The target was the bacterial transcription elongation factor GreA.

Target sequence: MEKIHITRNGHAALNDELKRLKTEERPAIIKAIAEARAHGDLSENAEYHSAKEKQGFIEGRIKEIEGILARAEVVDPSRLSGPIKFGATVHLIDEDTEEERVYTIVGEPEADIERGLLNIKSPLARALIGREEGDSVEVRTPGGEKSYERVKGEYV

Starting binder sequence: QSEKELEDEALKYLKKFVGNDKEFEELKEILESALNGEFKNADEVMRNFIREVGELLNMSWKERYDFMNEFGPAFFKLFFKRRDEYEEKLKRR

A model of the two together, with the target as the first chain:
């Protein structure tokens, strides 16, 4: 079975989501479906059909998270050191805007670029792997090339 | 509730999920395409609609779930209204 790396924080967040799905969302949707069935003809009941689709989303997500957790190899970034790799928190300067960007390189299941959680598989993360303090990186994106300078990694 | 009223309600919900008029017009086209057929499998049509919208707007699972949760009832009400009218037209032959 292929293992996937998840940060300690990401693993905890997935477990919290799984618990909420199983203890709150799943029972609630089962009840909503039962209530919709009691109100009439199911073939033309918009609330019933909508609830059934919602149930599919809930069950699908539960199965997905369980699969991720079964394959997870948990990494605690605070125990790491060295060049930039999985789990690093990276500080860099956007050459176009001169603004500081801070990203933490994380597993795909926990990635959220708006929260600074950079997918290890992304072009930017791949360009950062192995870099050291003071380096510059150039990343090719669909919108063109993007440059960052004064790369600095830490493990927190 | 008339088809027009159901359509207006559905469009109101779609507006919540777009950032500009261009995206809104694209979602409207996807919705019209989904609701312009023989109306055989409402659940399959809804799933395909969600997939197309999610791909267009690059939605996460959570965003697709929230969209489906808010839009679902309006979609199915409009679907069934148009299906009934389509079937009535076929009976008039």
């Amino acid at each position: 079975m292929e293992k996937i790396h998840i940060t300690r924080n990401g693993h905890a967040a997935l477990n919290d989501e799984l618990k909420r799905l199983k203890t709150e969302e799943r029972p609630a949707i089962i009840k909503a479906i039962a209530e919709a069935r009691a109100h009439g003809d199911l073939s033309e009941n918009a609330e019933y059909h909508s609830a059934k689709e919602k149930q599919g989303f809930i069950e699908g997500r539960i199965k997905e998270i369980e699969g991720i957790l079964a394959r997870a190899e948990v990494v605690d970034p605070s125990r790491l050191s060295g060049p930039i790799k999985f789990g690093a928190t990276v500080h860099l300067i956007d050459e176009d805007t001169e603004e500081e960007r801070v990203y933490t390189i994380v597993g795909e299941p926990e990635a959220d670029i708006e929260r600074g959680l950079l997918n290890i598989k992304s072009p930017l993360a791949r360009a950062l792997i192995g870099r050291e303090e003071g380096d510059s990186v150039e990343v090719r994106t669909p919108g063109g090339e993007k440059s960052y300078e004064r790369v600095k990694g830490e493990y927190v | 509730q008339s088809e027009k009223e159901l359509e207006d309600e559905a469009l109101k919900y779609l507006k919540k999920f777009v950032g500009n008029d261009k995206e809104f017009e694209e979602l409207k086209e996807i919705l019209e395409s989904a609701l312009n057929g023989e109306f055989k499998n409402a659940d399959e049509v809804m799933r395909n609609f969600i997939r197309e919208v999610g791909e267009l707007l690059n939605m996460s699972w959570k965003e697709r779930y929230d969209f489906m949760n808010e839009f679902g009832p309006a979609f199915f009400k409009l679907f069934f209204k148009r299906r009934d009218e389509y079937e009535e037209k076929l009976k008039r032959r």

All structures and binding effects described here were computed, not measured.

## Round 1: Y65M

Y65, in the binder's fourth helix, lay against the target's K54, F57 and I58 and hydrogen-bonded to its E25. Y65M was predicted to be neutral and was not kept. Methionine lost the hydrogen bond but retained the other contacts, while the binder's W61 reached target L21. Nonpolar bulk may have mattered more here than the hydroxyl.

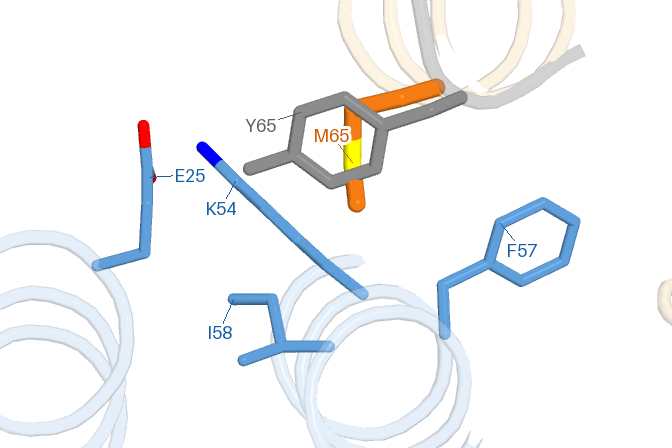
Y65M (old side chain gray, new one orange) with target residues E25, K54, F57 and I58 (blue). The close-ups each come from a single predicted structure, whose polar contacts are dashed; the text follows the consensus of the predictions, so the two can differ.

## Round 2: D84N

Farther along that helix, D84 sat near another negative charge, the target's loop residue E44. With D84N, computed binding stayed level. Asparagine removed the like-charge pairing and hydrogen-bonded to E44, apparently too little to matter.

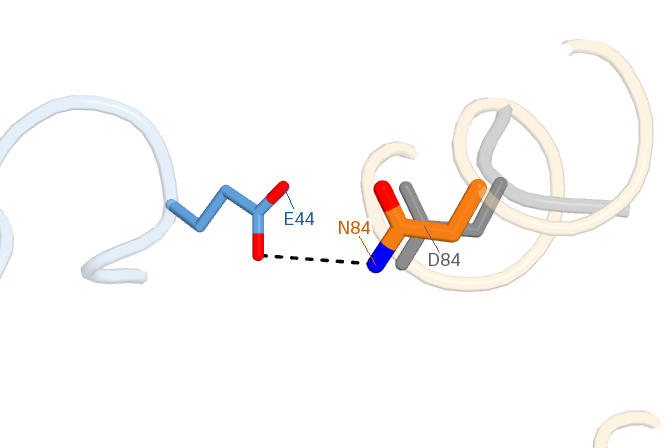
D84N beside target E44.

## Round 3: W61D and N69W

The binder's W61 rested against target F57 and R61, and its N69 hydrogen-bonded to target K54. Together, W61D and N69W ranked far lower. The binder could no longer be placed reliably, leaving its new contacts unknown. Losing a large aromatic surface or crowding K54 could each have been responsible.

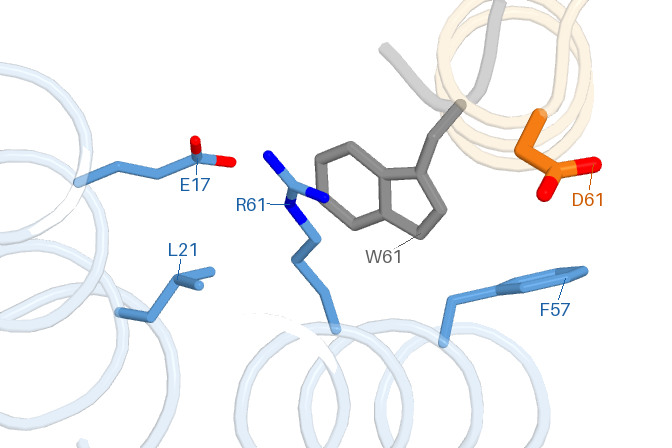
W61D with target E17, L21, F57 and R61.

## Round 4: D84Y

D84Y exchanged the aspartate near target E44 for an uncharged aromatic ring. The replacement was predicted to be neutral. Tyrosine found no lasting partner on the target, again suggesting that merely removing this negative charge offered little.

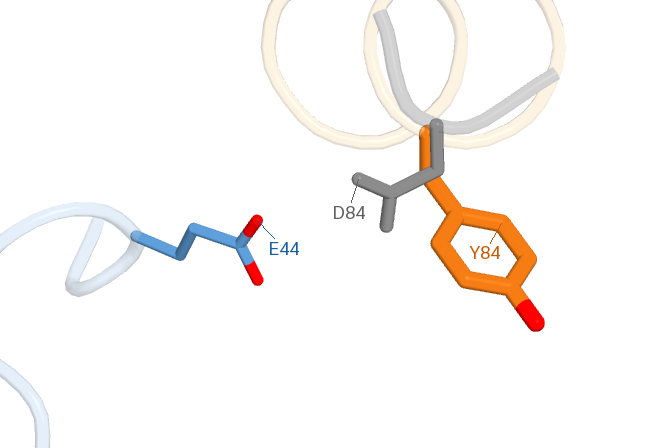
D84Y near target E44.

## Round 5: F76L

F76, in the fourth helix, covered the target's A46, H49, S50 and E53. F76L was predicted to destabilize the complex. Leucine fell short of E53, which the binder's M46 now touched instead. The smaller side chain probably covered this stretch of target helix less fully than the flat ring.

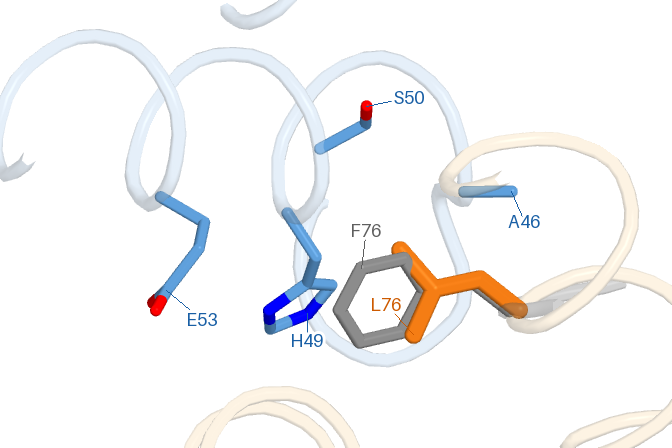
F76L with target A46, H49, S50 and E53.

## Round 6: N69E and P73T

N69E replaced the hydrogen-bonding partner of target K54, and P73T replaced a proline lying against target E47 and S50. The pair ranked about level with the starting design. Glutamate formed a salt bridge with K54, while threonine only grazed A46, E47 and S50. Both effects may have been small, or they may have cancelled.

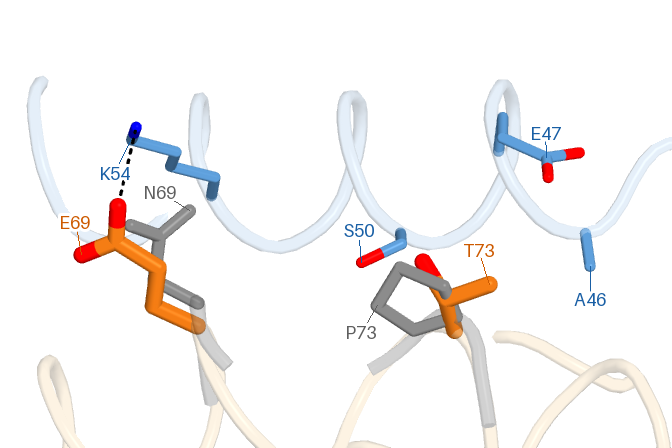
N69E and P73T with target A46, E47, S50 and K54.

## Round 7: R64L and R83Y

The binder's R64 leaned on target F57, and its R83 formed a salt bridge with target E44. R64L and R83Y together left computed binding essentially unchanged. Leucine still met F57, plausibly standing in for arginine's nonpolar stem. Tyrosine made no consistent contact, so the salt bridge seemed dispensable in this combination.

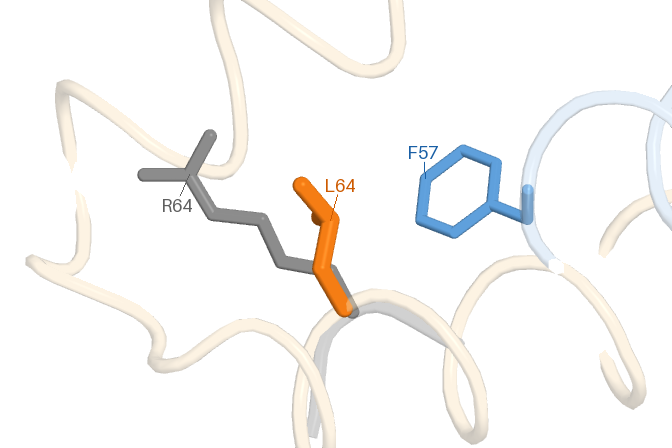
R64L beside target F57.

## Round 8: R47Y and F80L

R47, in the binder's third helix, formed a salt bridge with target E53, while F80, in the fourth, lay against target E44 and H49. With R47Y and F80L, computed binding went down sharply. No dependable binding arrangement emerged. The lost charge pair, the lost ring or both may have been the cause.

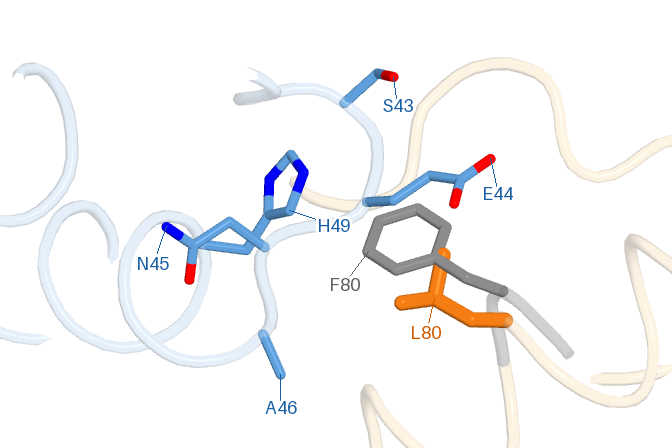
F80L with target S43, E44, N45, A46 and H49.

## Round 9: F76V

F76V put a short, branched side chain in place of the ring spanning target A46, H49, S50 and E53. It ranked lower, and the starting design remained the best so far. Valine reached only A46 and H49, and the binder's M46 again met E53. As with leucine, reduced coverage was the likely cost.

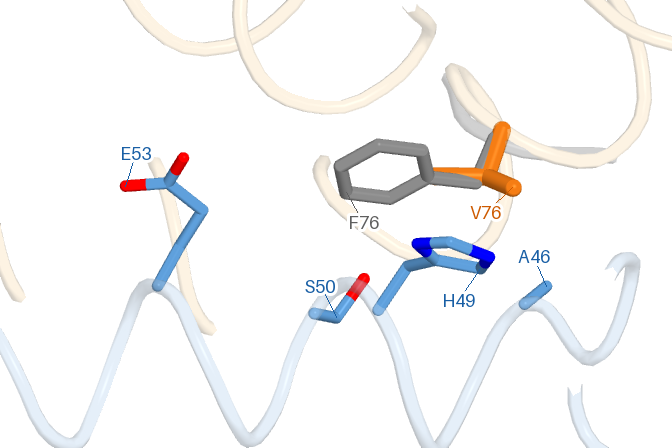
F76V with target A46, H49, S50 and E53.

## Round 10: P73V

P73V replaced, on its own, the fourth-helix proline that touched target E47 and S50. It was predicted to stabilize the complex and was carried forward. Valine retained only the E47 contact, so the contacts did not explain the gain. Restoring the backbone amide hydrogen that proline lacks may have helped the helix, although threonine had done that too, with no net benefit alongside N69E.

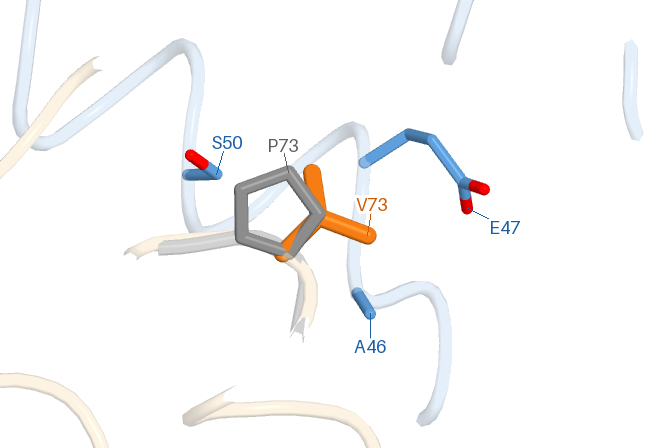
P73V with target A46, E47 and S50.

## Round 11: M46F and D84R

The binder's M46, in the third helix, only brushed target E53, and D84 still sat near target E44. M46F and D84R together ranked higher and joined P73V in the best design so far. Phenylalanine settled against E53, and arginine lay along E44 and formed a salt bridge with it. The binder's D43 and Y65 also made closer contact with target E53 and E25, respectively. Fuller packing and complementary charge were both plausible reasons, but neither replacement was tested alone.

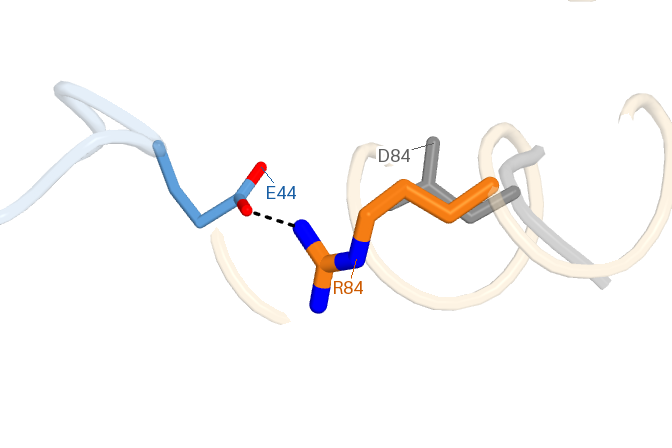
D84R beside target E44.

## Round 12: Y65M and N69D

Y65M removed the tyrosine touching target E25, K54, F57 and I58, and N69D altered the asparagine hydrogen-bonded to K54. The combination was predicted to be neutral and was set aside. Methionine kept the tyrosine's partners except E25, and aspartate formed a salt bridge with K54. As in round 6, that charge pair brought no evident advantage.

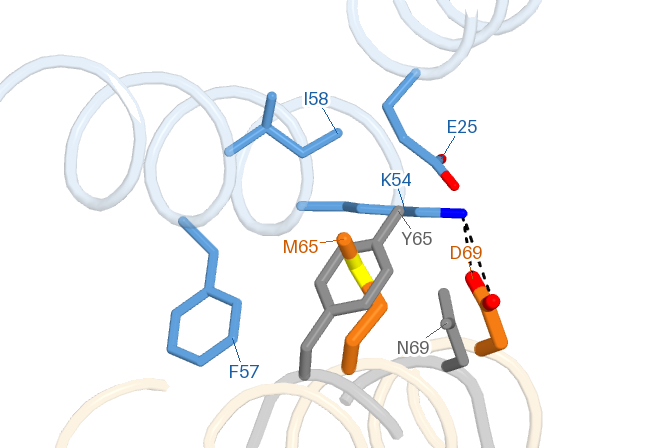
Y65M and N69D with target E25, K54, F57 and I58.

## Round 13: Y65M

Y65M was next made alone in the best design so far, where the tyrosine both touched and hydrogen-bonded to target E25. Computed binding held steady. Methionine again gave up E25 and kept K54, F57 and I58, suggesting that N69D had been roughly neutral too.

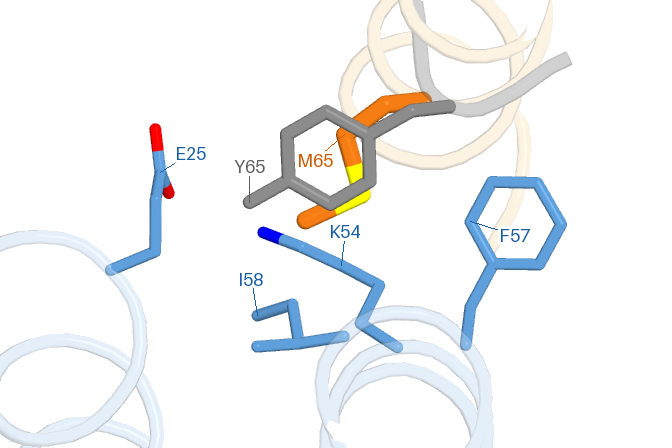
Y65M with target E25, K54, F57 and I58.

## Round 14: W61Y

W61Y put a smaller aromatic side chain in place of the tryptophan resting on target F57 and R61. It was predicted to be deleterious and was dropped. Tyrosine touched the same residues, so the contacts offered no explanation, though tryptophan's broader ring system may have buried more surface.

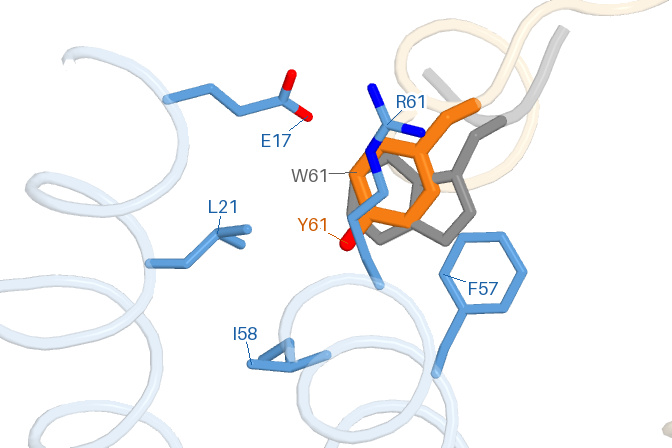
W61Y with target E17, L21, F57, I58 and R61.

## Round 15: L57F and Y65M

L57F changed a third-helix binder residue with no regular target contact, while Y65M again replaced the tyrosine at target E25, K54, F57 and I58. The ranking scarcely moved. The new phenylalanine stayed out of the interface, and methionine behaved as before. The binder's W61 gained contact with target I58 and a hydrogen bond to the backbone of target F57, apparently to no net effect.

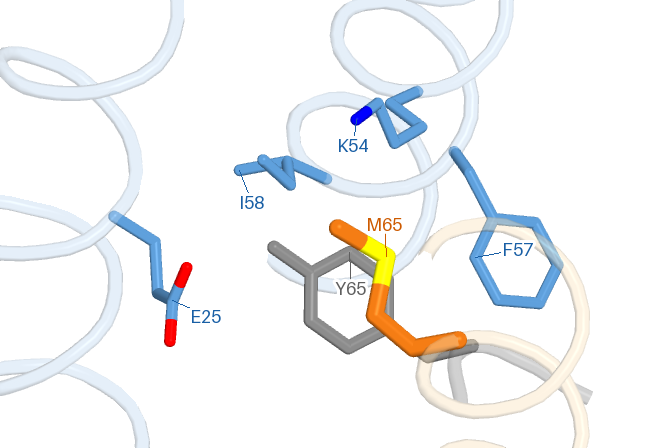
Y65M with target E25, K54, F57 and I58.

## Round 16: V73E

V73E introduced a negative charge where the binder's valine touched target E47. It ranked about the same and was not adopted. Glutamate touched target A46 and E47 and made a backbone hydrogen bond with S50, while the binder's R84 lost its close packing with target E44. Tolerance of so different a side chain suggested that position 73 did not need to be nonpolar.

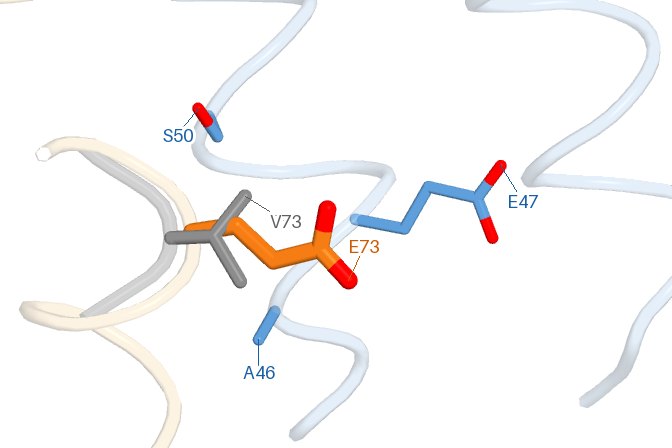
V73E with target A46, E47 and S50.

## The final design and its lessons

The best design overall came from round 11. It carried M46F, P73V and D84R and ranked higher than the start, with a confidently predicted interface.

Final binder sequence: QSEKELEDEALKYLKKFVGNDKEFEELKEILESALNGEFKNADEVFRNFIREVGELLNMSWKERYDFMNEFGVAFFKLFFKRRREYEEKLKRR

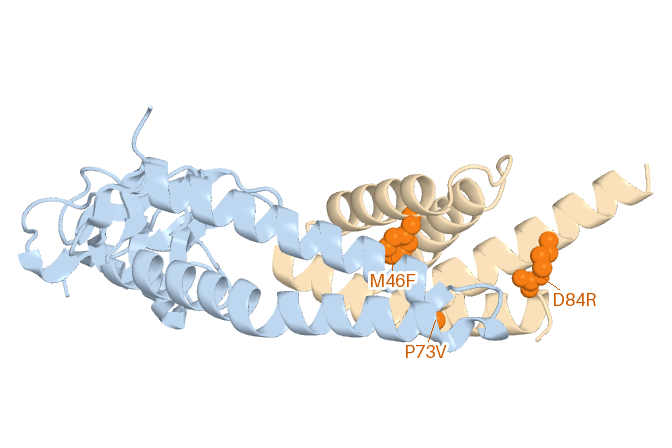
The final complex, with the target pale blue, the binder pale orange and the side chains that differ from the start as orange spheres.

The predictions favored large aromatic side chains along the target's helical surface: tryptophan at binder position 61, against target F57 and R61, and phenylalanine at 76, across target A46, H49, S50 and E53. Between them, the binder's M68, never varied, lay against target E53, K54 and F57, and position 65 accepted tyrosine or methionine. At 73, valine was preferred to proline, and glutamate did about as well as valine.

Around the acidic target residues E53 and E44, the predictions favored F46 and R84 as a pair. The binder's R47 and F80 appeared worth preserving, though they were only replaced together. Extra polar contacts were no guarantee of progress, since neither salt bridges to target K54 nor a hydrogen bond to E44 raised computed binding. The changes to avoid were smaller side chains at 61 or 76 and, above all, the combinations W61D with N69W and R47Y with F80L.